Mutations in a nanobody designed against a HicA family toxin

Target, a bacterial addiction module toxin of the HicA family: MNTATKLLNAMRQNPNDWAMAKLLTVAKQHGIEVRSTGGSHHVFSHPSAKDPLSVPAHRPIKAIYIKRFVALIDQILE

Starting nanobody (VHH): QVQLQESGGGLVQAGDSLRLSCAASGRTDGLGIMGWFRQAPGKEREFVAASGRYKSSADSVKGRFTISRNNAKNTVYLQMNSLKPEDTAVYYCVASNWIYILNLDLAEKYDYWGQGTQVTVSS

Backbone model:
């Protein structure tokens, strides 16, 4: 089980206290492209996901965004 | 809003080395990817190398060209070793507000382009 898969599983179990760098590691594993919006947010997009997800870049990332990020991955895996 | 300035081009002999530099200025926050494309006379622009969350280079330059960045100076470098006449081209610095993309070689992903610096490799 690679690092990105371990990170995703950890996010599912506990969505608290995550930093953007960990989301970027998972995004790379799943072919999710990431764009900065003026440094304040990162926008995660993938052709198989209905809508891009905008996440504030500063740490710690609120748990609701981690839950939304996991849901984005689940859409892609369907 | 972002300006890219290339330097280090010139005329060299086959087998020589050159180091290209490109400094970004302006709104450089969020520049996640910097790199190089080149265009030889009569040819389409071609990807050379880029650096972001990962690095990639074209097969034609692999093992000969090395890309590096100094983030504090917003500067990207291209070390070109073992130069060949077919490396003759205008080299364009490129930069993007993308943080991670699947294919670094897609010209349309790059928001900002430099004016270019000429590299000429004679036999």
């Amino acid at each position: 089980m690679n690092t990105a898969t371990k990170l995703l599983n950890a996010m599912r179990q506990n969505p608290n206290d995550w930093a953007m760098a960990k989301l970027l590691t998972v995004a790379k594993q799943h072919g999710i492209e990431v764009r900065s919006t003026g440094g304040s947010h990162h926008v995660f997009s993938h052709p198989s996901a209905k809508d891009p997800l905008s996440v504030p870049a500063h740490r710690p990332i609120k748990a609701i965004y981690i839950k939304r990020f996991v849901a984005l991955i689940d859409q892609i895996l369907e | 809003q972002v300006q890219l300035q290339e330097s280090g081009g010139g005329l060299v002999q086959a087998g020589d080395s050159l180091r290209l530099s490109c400094a970004a200025s302006g709104r450089t926050d969020g520049l996640g990817i910097m790199g190089w494309f080149r265009q030889a006379p009569g040819k389409e622009r071609e990807f050379v190398a880029a650096s972001g969350r990962y690095k990639s280079s074209a097969d034609s330059v692999k093992g000969r060209f090395t890309i590096s960045r100094n983030n504090a100076k917003n500067t990207v470098y291209l070390q070109m070793n073992s130069l060949k006449p077919e490396d003759t081209a205008v080299y364009y610095c490129v930069a993007s507000n993308w943080i991670y993309i699947l294919n670094l070689d897609l010209a349309e992903k790059y928001d900002y382009w430099g004016q270019g610096t000429q590299v000429t490799v004679s036999s």

The site centred on the target's strand residues Glu33, Val34, Arg35 and Ser36, together with His42, helix residues Leu24 and Lys28, and loop residues Gly31 and Ile32. The nanobody approached mainly through CDR3, whose backbone hydrogen-bonded to that strand. Numbering is sequential along each chain, rather than by an antibody scheme.

All structures and binding outcomes here were computed, and none was measured. Every mutation was in the nanobody, and each mutant was made from and compared with the working design, the best one up to that point.

1. Ile99→Leu changed a CDR3 residue that lay against target Leu24, Val34, Arg35, Ser36 and His42 and shared backbone hydrogen bonding with Val34. The mutant was predicted to diminish binding and was dropped. Leucine kept the backbone bonding but lost Leu24 and Arg35, suggesting that a side chain branched at the β-carbon fitted better.

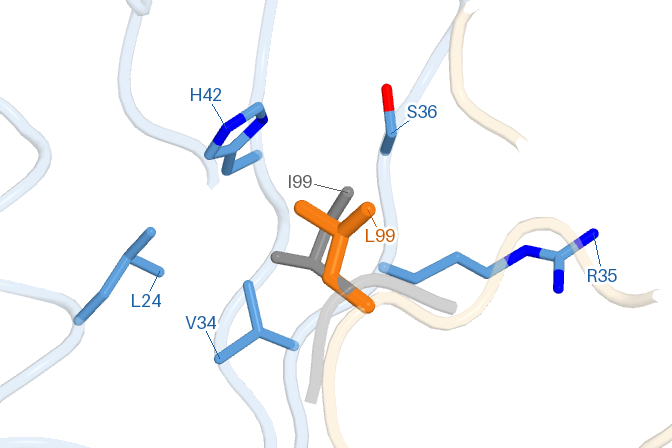
Ile99→Leu beside target Leu24, Val34, Arg35, Ser36 and His42, with the old side chain gray, the new one orange and target residues blue. Only one of the repeated predictions is pictured each time, with dashes for its possible hydrogen bonds; only those that persist from model to model count as bonds in the text.

2. Trp98→Pro and Tyr100→Met altered both neighbours of Ile99. The tryptophan had covered target Glu33, Val34 and Arg35, while the tyrosine met Lys28, Ile32 and Val34 and bonded to the Val34 backbone. Predicted binding diminished sharply, and the pair was discarded. No reliable pose emerged. Lost aromatic surface or proline's backbone constraint could have been responsible.

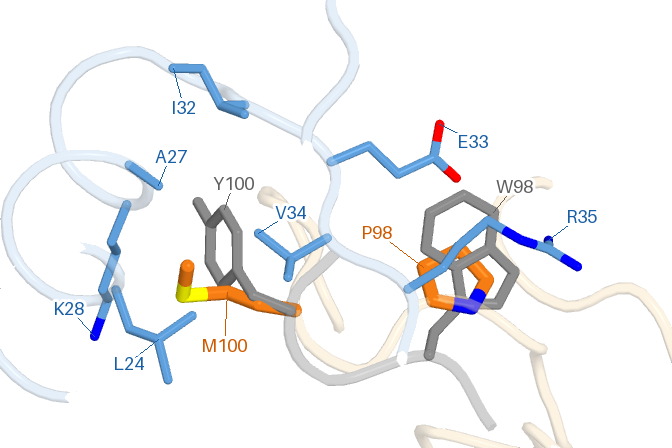
Trp98→Pro and Tyr100→Met near target Lys28 and Ile32 through Arg35.

3. Trp98→Phe shrank the ring over the target strand, and Ile101→Asn made a CDR3 residue touching target Glu33 polar. Together they were predicted to diminish binding greatly and were not kept. The model could not place the nanobody with confidence. Both mutations removed nonpolar surface, but their effects could not be separated.

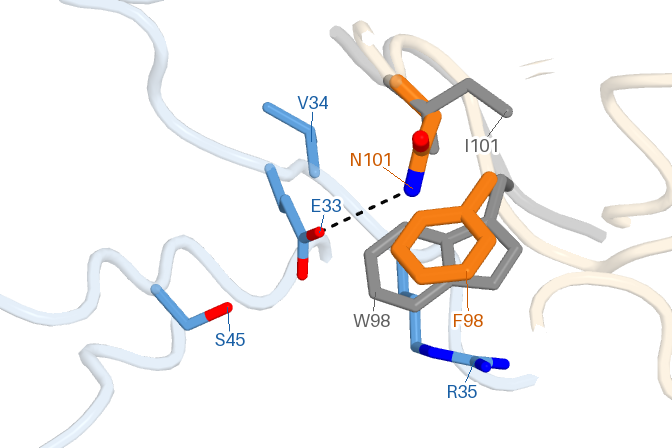
Trp98→Phe and Ile101→Asn near target Glu33, Val34 and Arg35.

4. Asn97→Asp added a charge to a CDR3 residue whose backbone bonded to that of target Ser36. This was predicted to diminish binding, so asparagine stayed. Aspartate preserved the bond and formed a salt bridge with target Arg35, while nanobody Ile99 lost contact with that arginine. Since nanobody Asp111 already paired with Arg35, another carboxylate may not have repaid the cost of shedding water.

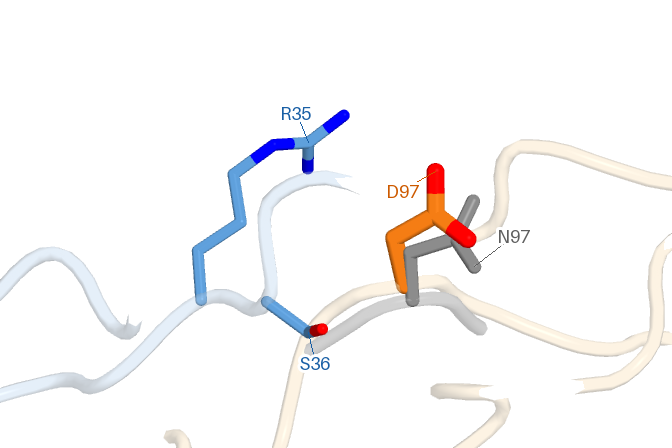
Asn97→Asp beside target Arg35 and Ser36.

5. Leu31→Ile changed a CDR1 residue with no consistent target contact. The mutation was predicted to boost binding and entered the working design. Isoleucine made no lasting contact either, so any benefit was presumably indirect, perhaps through loop shape.

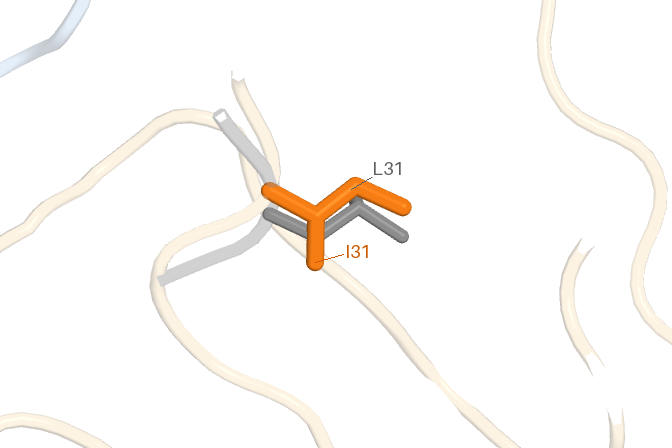
Leu31→Ile, with no target residue near enough to be drawn.

6. Ile101→Val and Leu102→Val shortened adjacent CDR3 side chains. Both had touched target Glu33, and Leu102 also met target Gly31 and hydrogen-bonded to Glu33 through its backbone. A boost in binding was predicted, and both were carried forward. The valines preserved all these contacts. Compact, β-branched residues may have steadied the loop, though neither mutation was tested alone.

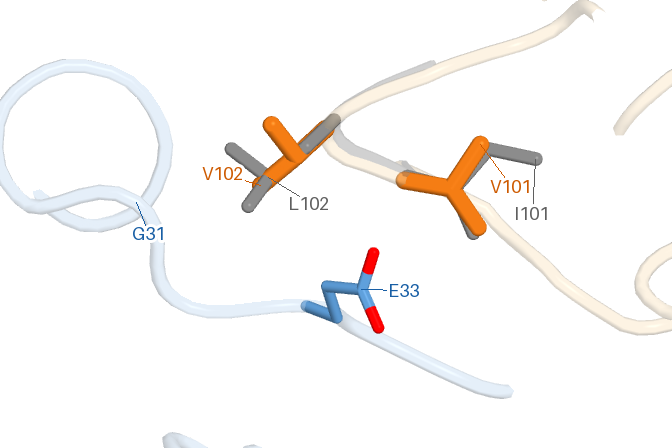
Ile101→Val and Leu102→Val beside target Gly31 and Glu33.

7. Asn103→Arg and Lys109→Val moved a positive charge within CDR3. The asparagine had only grazed target Glu33, whereas the lysine formed a salt bridge with it. The mutant was set aside, as it was predicted to diminish binding. Val109 made no persistent contact and Arg103 remained marginal, so the unreplaced salt bridge was a plausible cause.

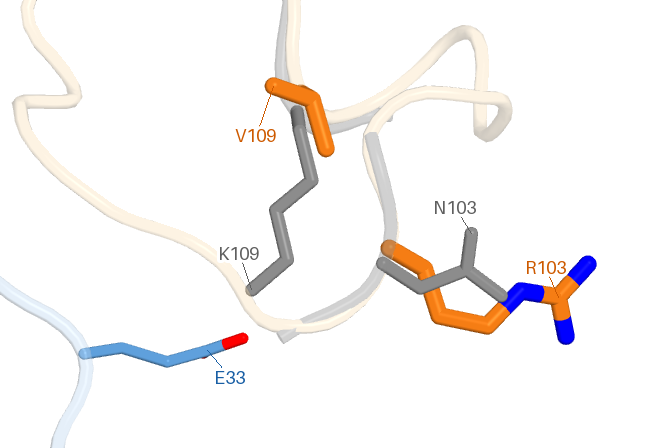
Asn103→Arg and Lys109→Val near target Glu33.

8. Asp105→Ala removed a CDR3 carboxylate that had no regular contact with the target. Predicted binding was essentially unchanged, and the working design kept aspartate. Alanine also stayed clear of the target, consistent with a position that contributed little.

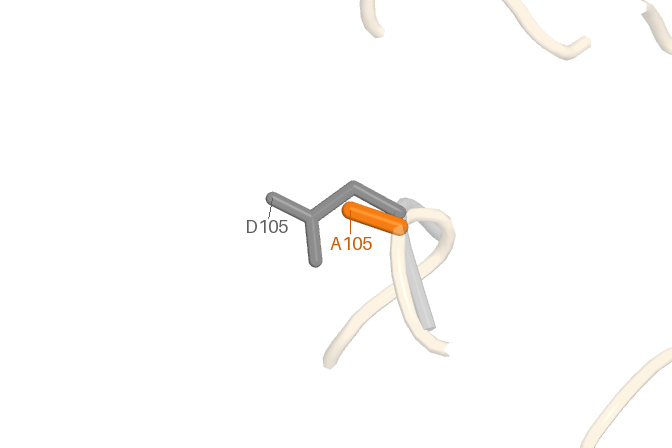
Asp105→Ala, with no target residue within drawing range.

9. Lys109→Phe and Asp111→Ala replaced the CDR3 partners of target Glu33 and Arg35, respectively. They were predicted to diminish binding severely and were discarded. The docking was uncertain. Neither new side chain could form a salt bridge, suggesting that the charge pairs jointly helped to position the loop.

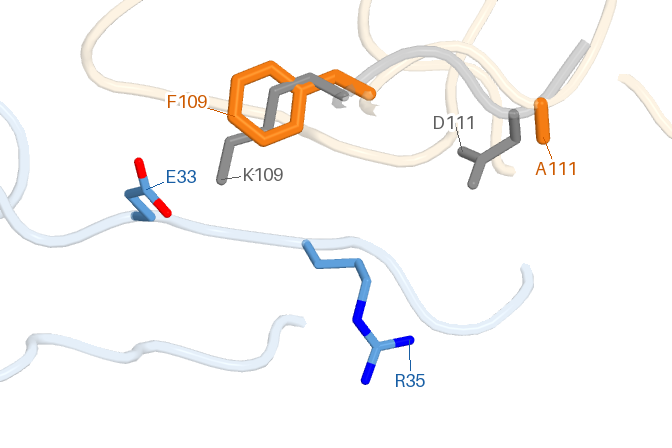
Lys109→Phe and Asp111→Ala near target Glu33 and Arg35.

10. Tyr54→Glu, at a CDR2 residue that brushed target Lys28, was combined with Asn97→Asp, at the backbone partner of target Ser36. Diminished binding was predicted, and neither was adopted. Glu54 lay against Lys28 and formed a salt bridge with it, while Asp97 did likewise with target Arg35 and kept its backbone bond. Asp97 had been unfavorable alone, so the effect of Glu54 remained unclear.

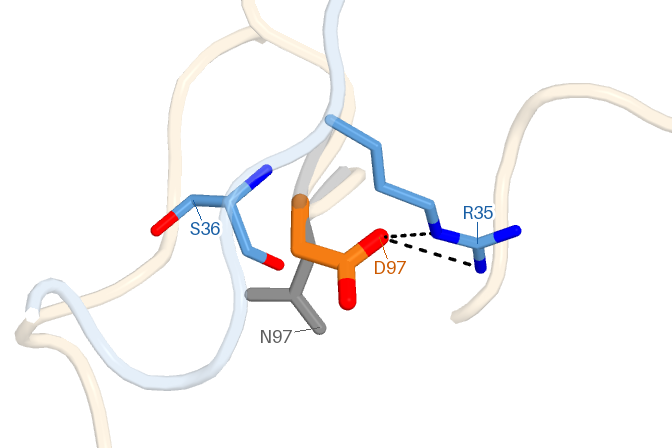
Asn97→Asp, one of this mutant's two mutations, beside target Arg35 and Ser36.

11. Trp98→Ala removed the ring covering target Glu33, Val34 and Arg35. This mutation alone was predicted to diminish binding drastically, and tryptophan was retained. No dependable pose was found. The broad indole had probably anchored the loop by resting on the nonpolar stems of the glutamate and arginine.

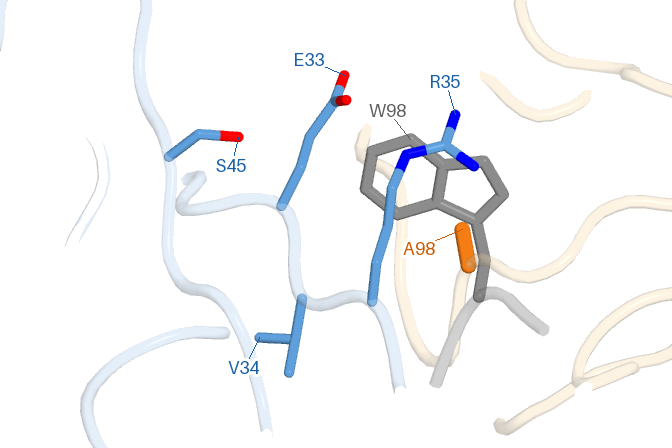
Trp98→Ala near target Glu33, Val34, Arg35 and Ser45.

12. Trp98→Asn and Tyr100→Glu put polar groups in place of the rings against the target strand and Lys28. The pair was predicted to diminish binding steeply and went no further. The binding arrangement was unresolved. Glutamate could in principle have paired with target Lys28, but that evidently did not offset the loss of aromatic packing.

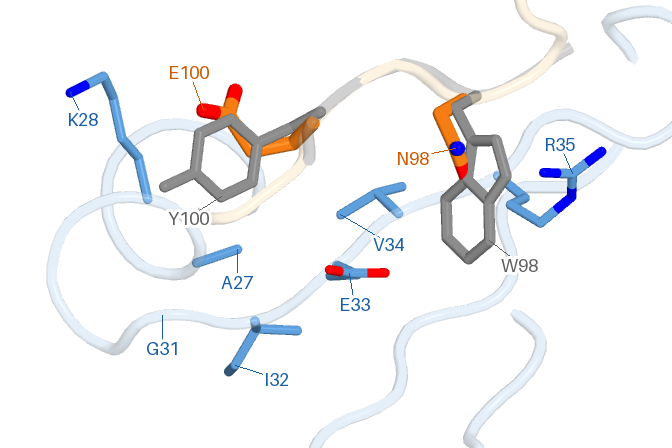
Trp98→Asn and Tyr100→Glu near target Lys28 and Gly31 through Arg35.

13. Lys109→Arg conserved the charge of the residue paired with target Glu33. It was predicted to diminish binding, so lysine remained. Arginine still formed the salt bridge, leaving the result unexplained by contacts. Its bulkier tip may have fitted less comfortably.

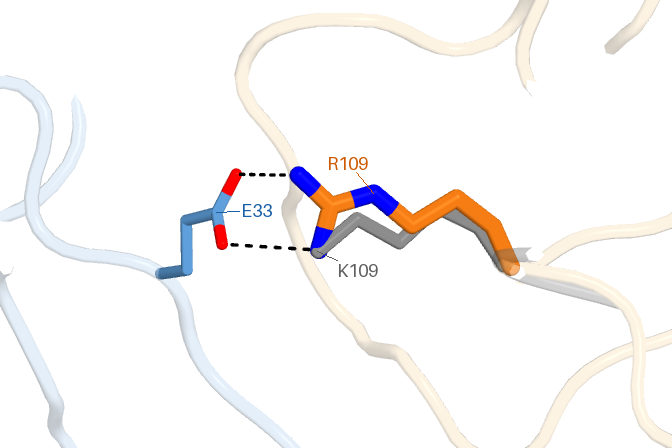
Lys109→Arg beside target Glu33.

14. Trp98→Asn, now on its own, replaced the ring over target Glu33, Val34 and Arg35. Binding was predicted to diminish greatly, and the mutant was dropped. Asparagine hydrogen-bonded to Arg35 but lost the packing along the strand. As with alanine, a small side chain apparently could not stand in for the indole.

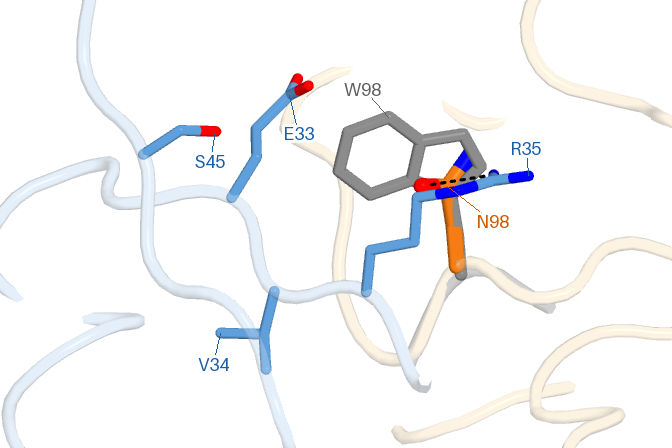
Trp98→Asn near target Glu33, Val34, Arg35 and Ser45.

15. Arg53→Leu removed the charge from a CDR2 residue resting on target Leu24. The change was predicted to boost binding and joined the working design. Leucine maintained that contact, and nanobody Tyr100 gained one with target Gly31. A nonpolar partner probably suited Leu24 better, and may also have eased repulsion from nearby target Lys28.

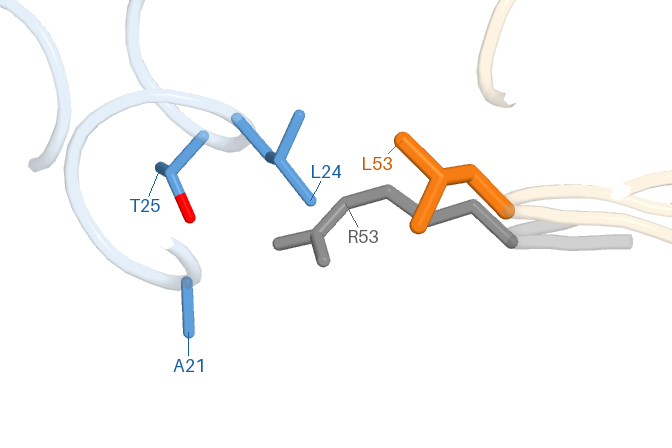
Arg53→Leu beside target Ala21, Leu24 and Thr25.

16. Asn97→Tyr placed a ring on the residue bonded to the backbone of target Ser36. Predicted binding hardly changed, and asparagine was kept. Tyrosine preserved the bond and added no contacts. The position thus seemed to act mainly through its backbone, tolerating neutral bulk better than negative charge.

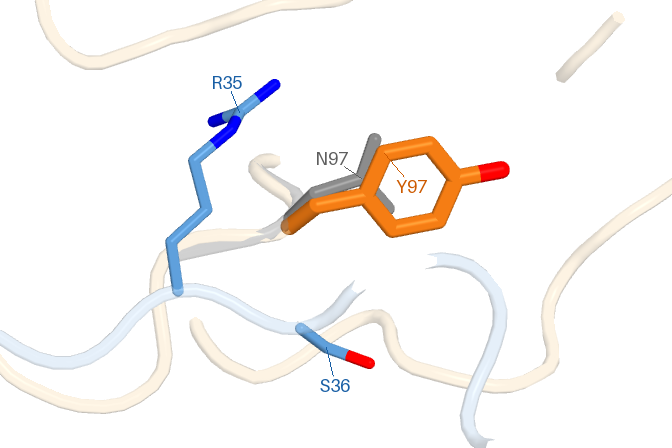
Asn97→Tyr beside target Arg35 and Ser36.

17. Ile99→Val trimmed a side chain that by then touched target Leu24, Val34, Ser36 and His42. The mutation was predicted to leave binding about the same and was not adopted. Valine retained these contacts and the backbone bonding to Val34. Unlike leucine, it shared isoleucine's β-branch, supporting the inference that shape mattered more than size.

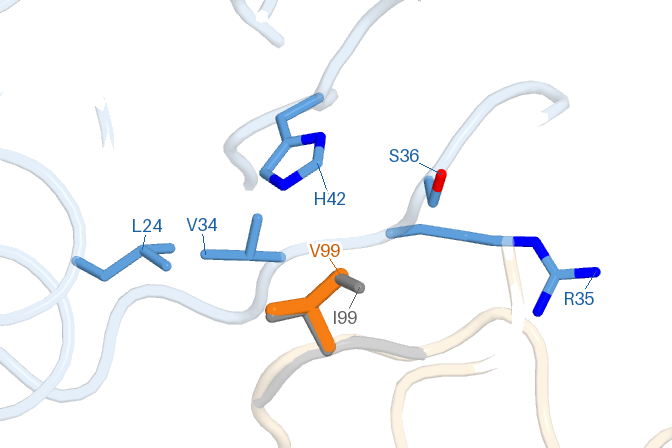
Ile99→Val beside target Leu24, Val34, Arg35, Ser36 and His42.

18. Gly30→Leu enlarged a CDR1 residue that skimmed target Ser36 and Gly39, while Tyr100→Lys replaced the ring against target Lys28, Gly31, Ile32 and Val34. The mutant was predicted to diminish binding heavily and was discarded. Its placement was unreliable. Lysine may have been repelled by target Lys28, or leucine may have crowded the loop.

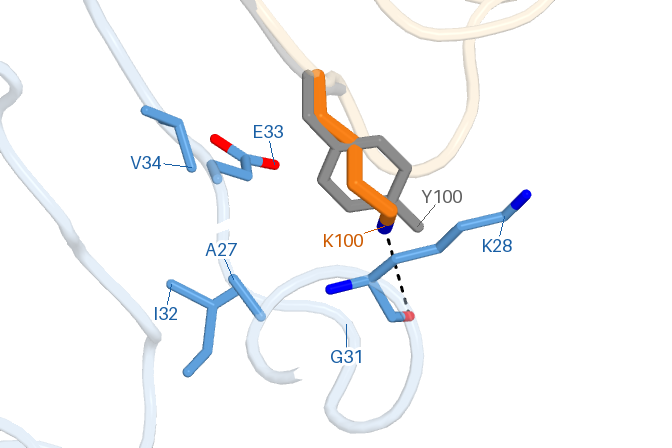
Tyr100→Lys, one of this mutant's two mutations, near target Lys28, Gly31, Ile32 and Val34.

The best design was mutant 15, carrying Leu31→Ile, Arg53→Leu, Ile101→Val and Leu102→Val. It had a confidently modelled interface and was predicted to bind far better than the starting nanobody.

Its sequence was: QVQLQESGGGLVQAGDSLRLSCAASGRTDGIGIMGWFRQAPGKEREFVAASGLYKSSADSVKGRFTISRNNAKNTVYLQMNSLKPEDTAVYYCVASNWIYVVNLDLAEKYDYWGQGTQVTVSS

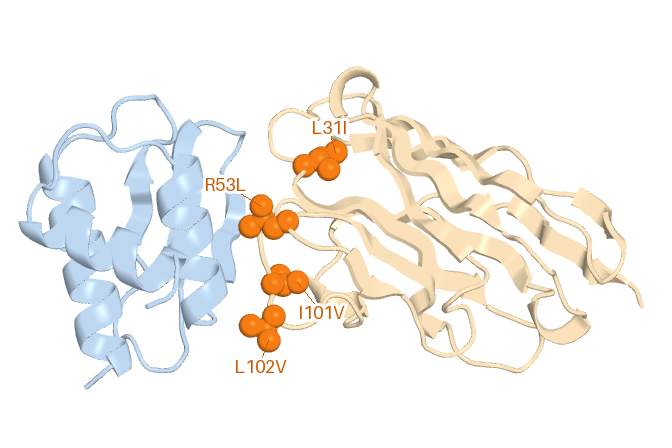
The final complex, with the target pale blue, the nanobody pale orange and side chains differing from the start as orange spheres.

Overall, the predictions favored a CDR3 hydrogen-bonded along the target strand through the backbones of nanobody residues 97, 99, 100 and 102. Its clearest need was Trp98, covering target Glu33 through Arg35. Position 99 suited β-branched isoleucine or valine against target Leu24, Val34 and His42. Tyr100, spanning target Lys28 to Val34, appeared important, although it was never mutated alone. Around this core, the predictions favored leucine at 53 against target Leu24, valines together at 101 and 102, and isoleucine at 31 away from the target. They also favored keeping Lys109 and Asp111 opposite target Glu33 and Arg35.

The changes to avoid, by these predictions, were small residues at 98, leucine at 99, aspartate at 97, arginine at 109 and removal of the existing charge pairs. No mutant that added a salt bridge was predicted to boost binding, whereas every accepted mutation introduced a branched, nonpolar side chain.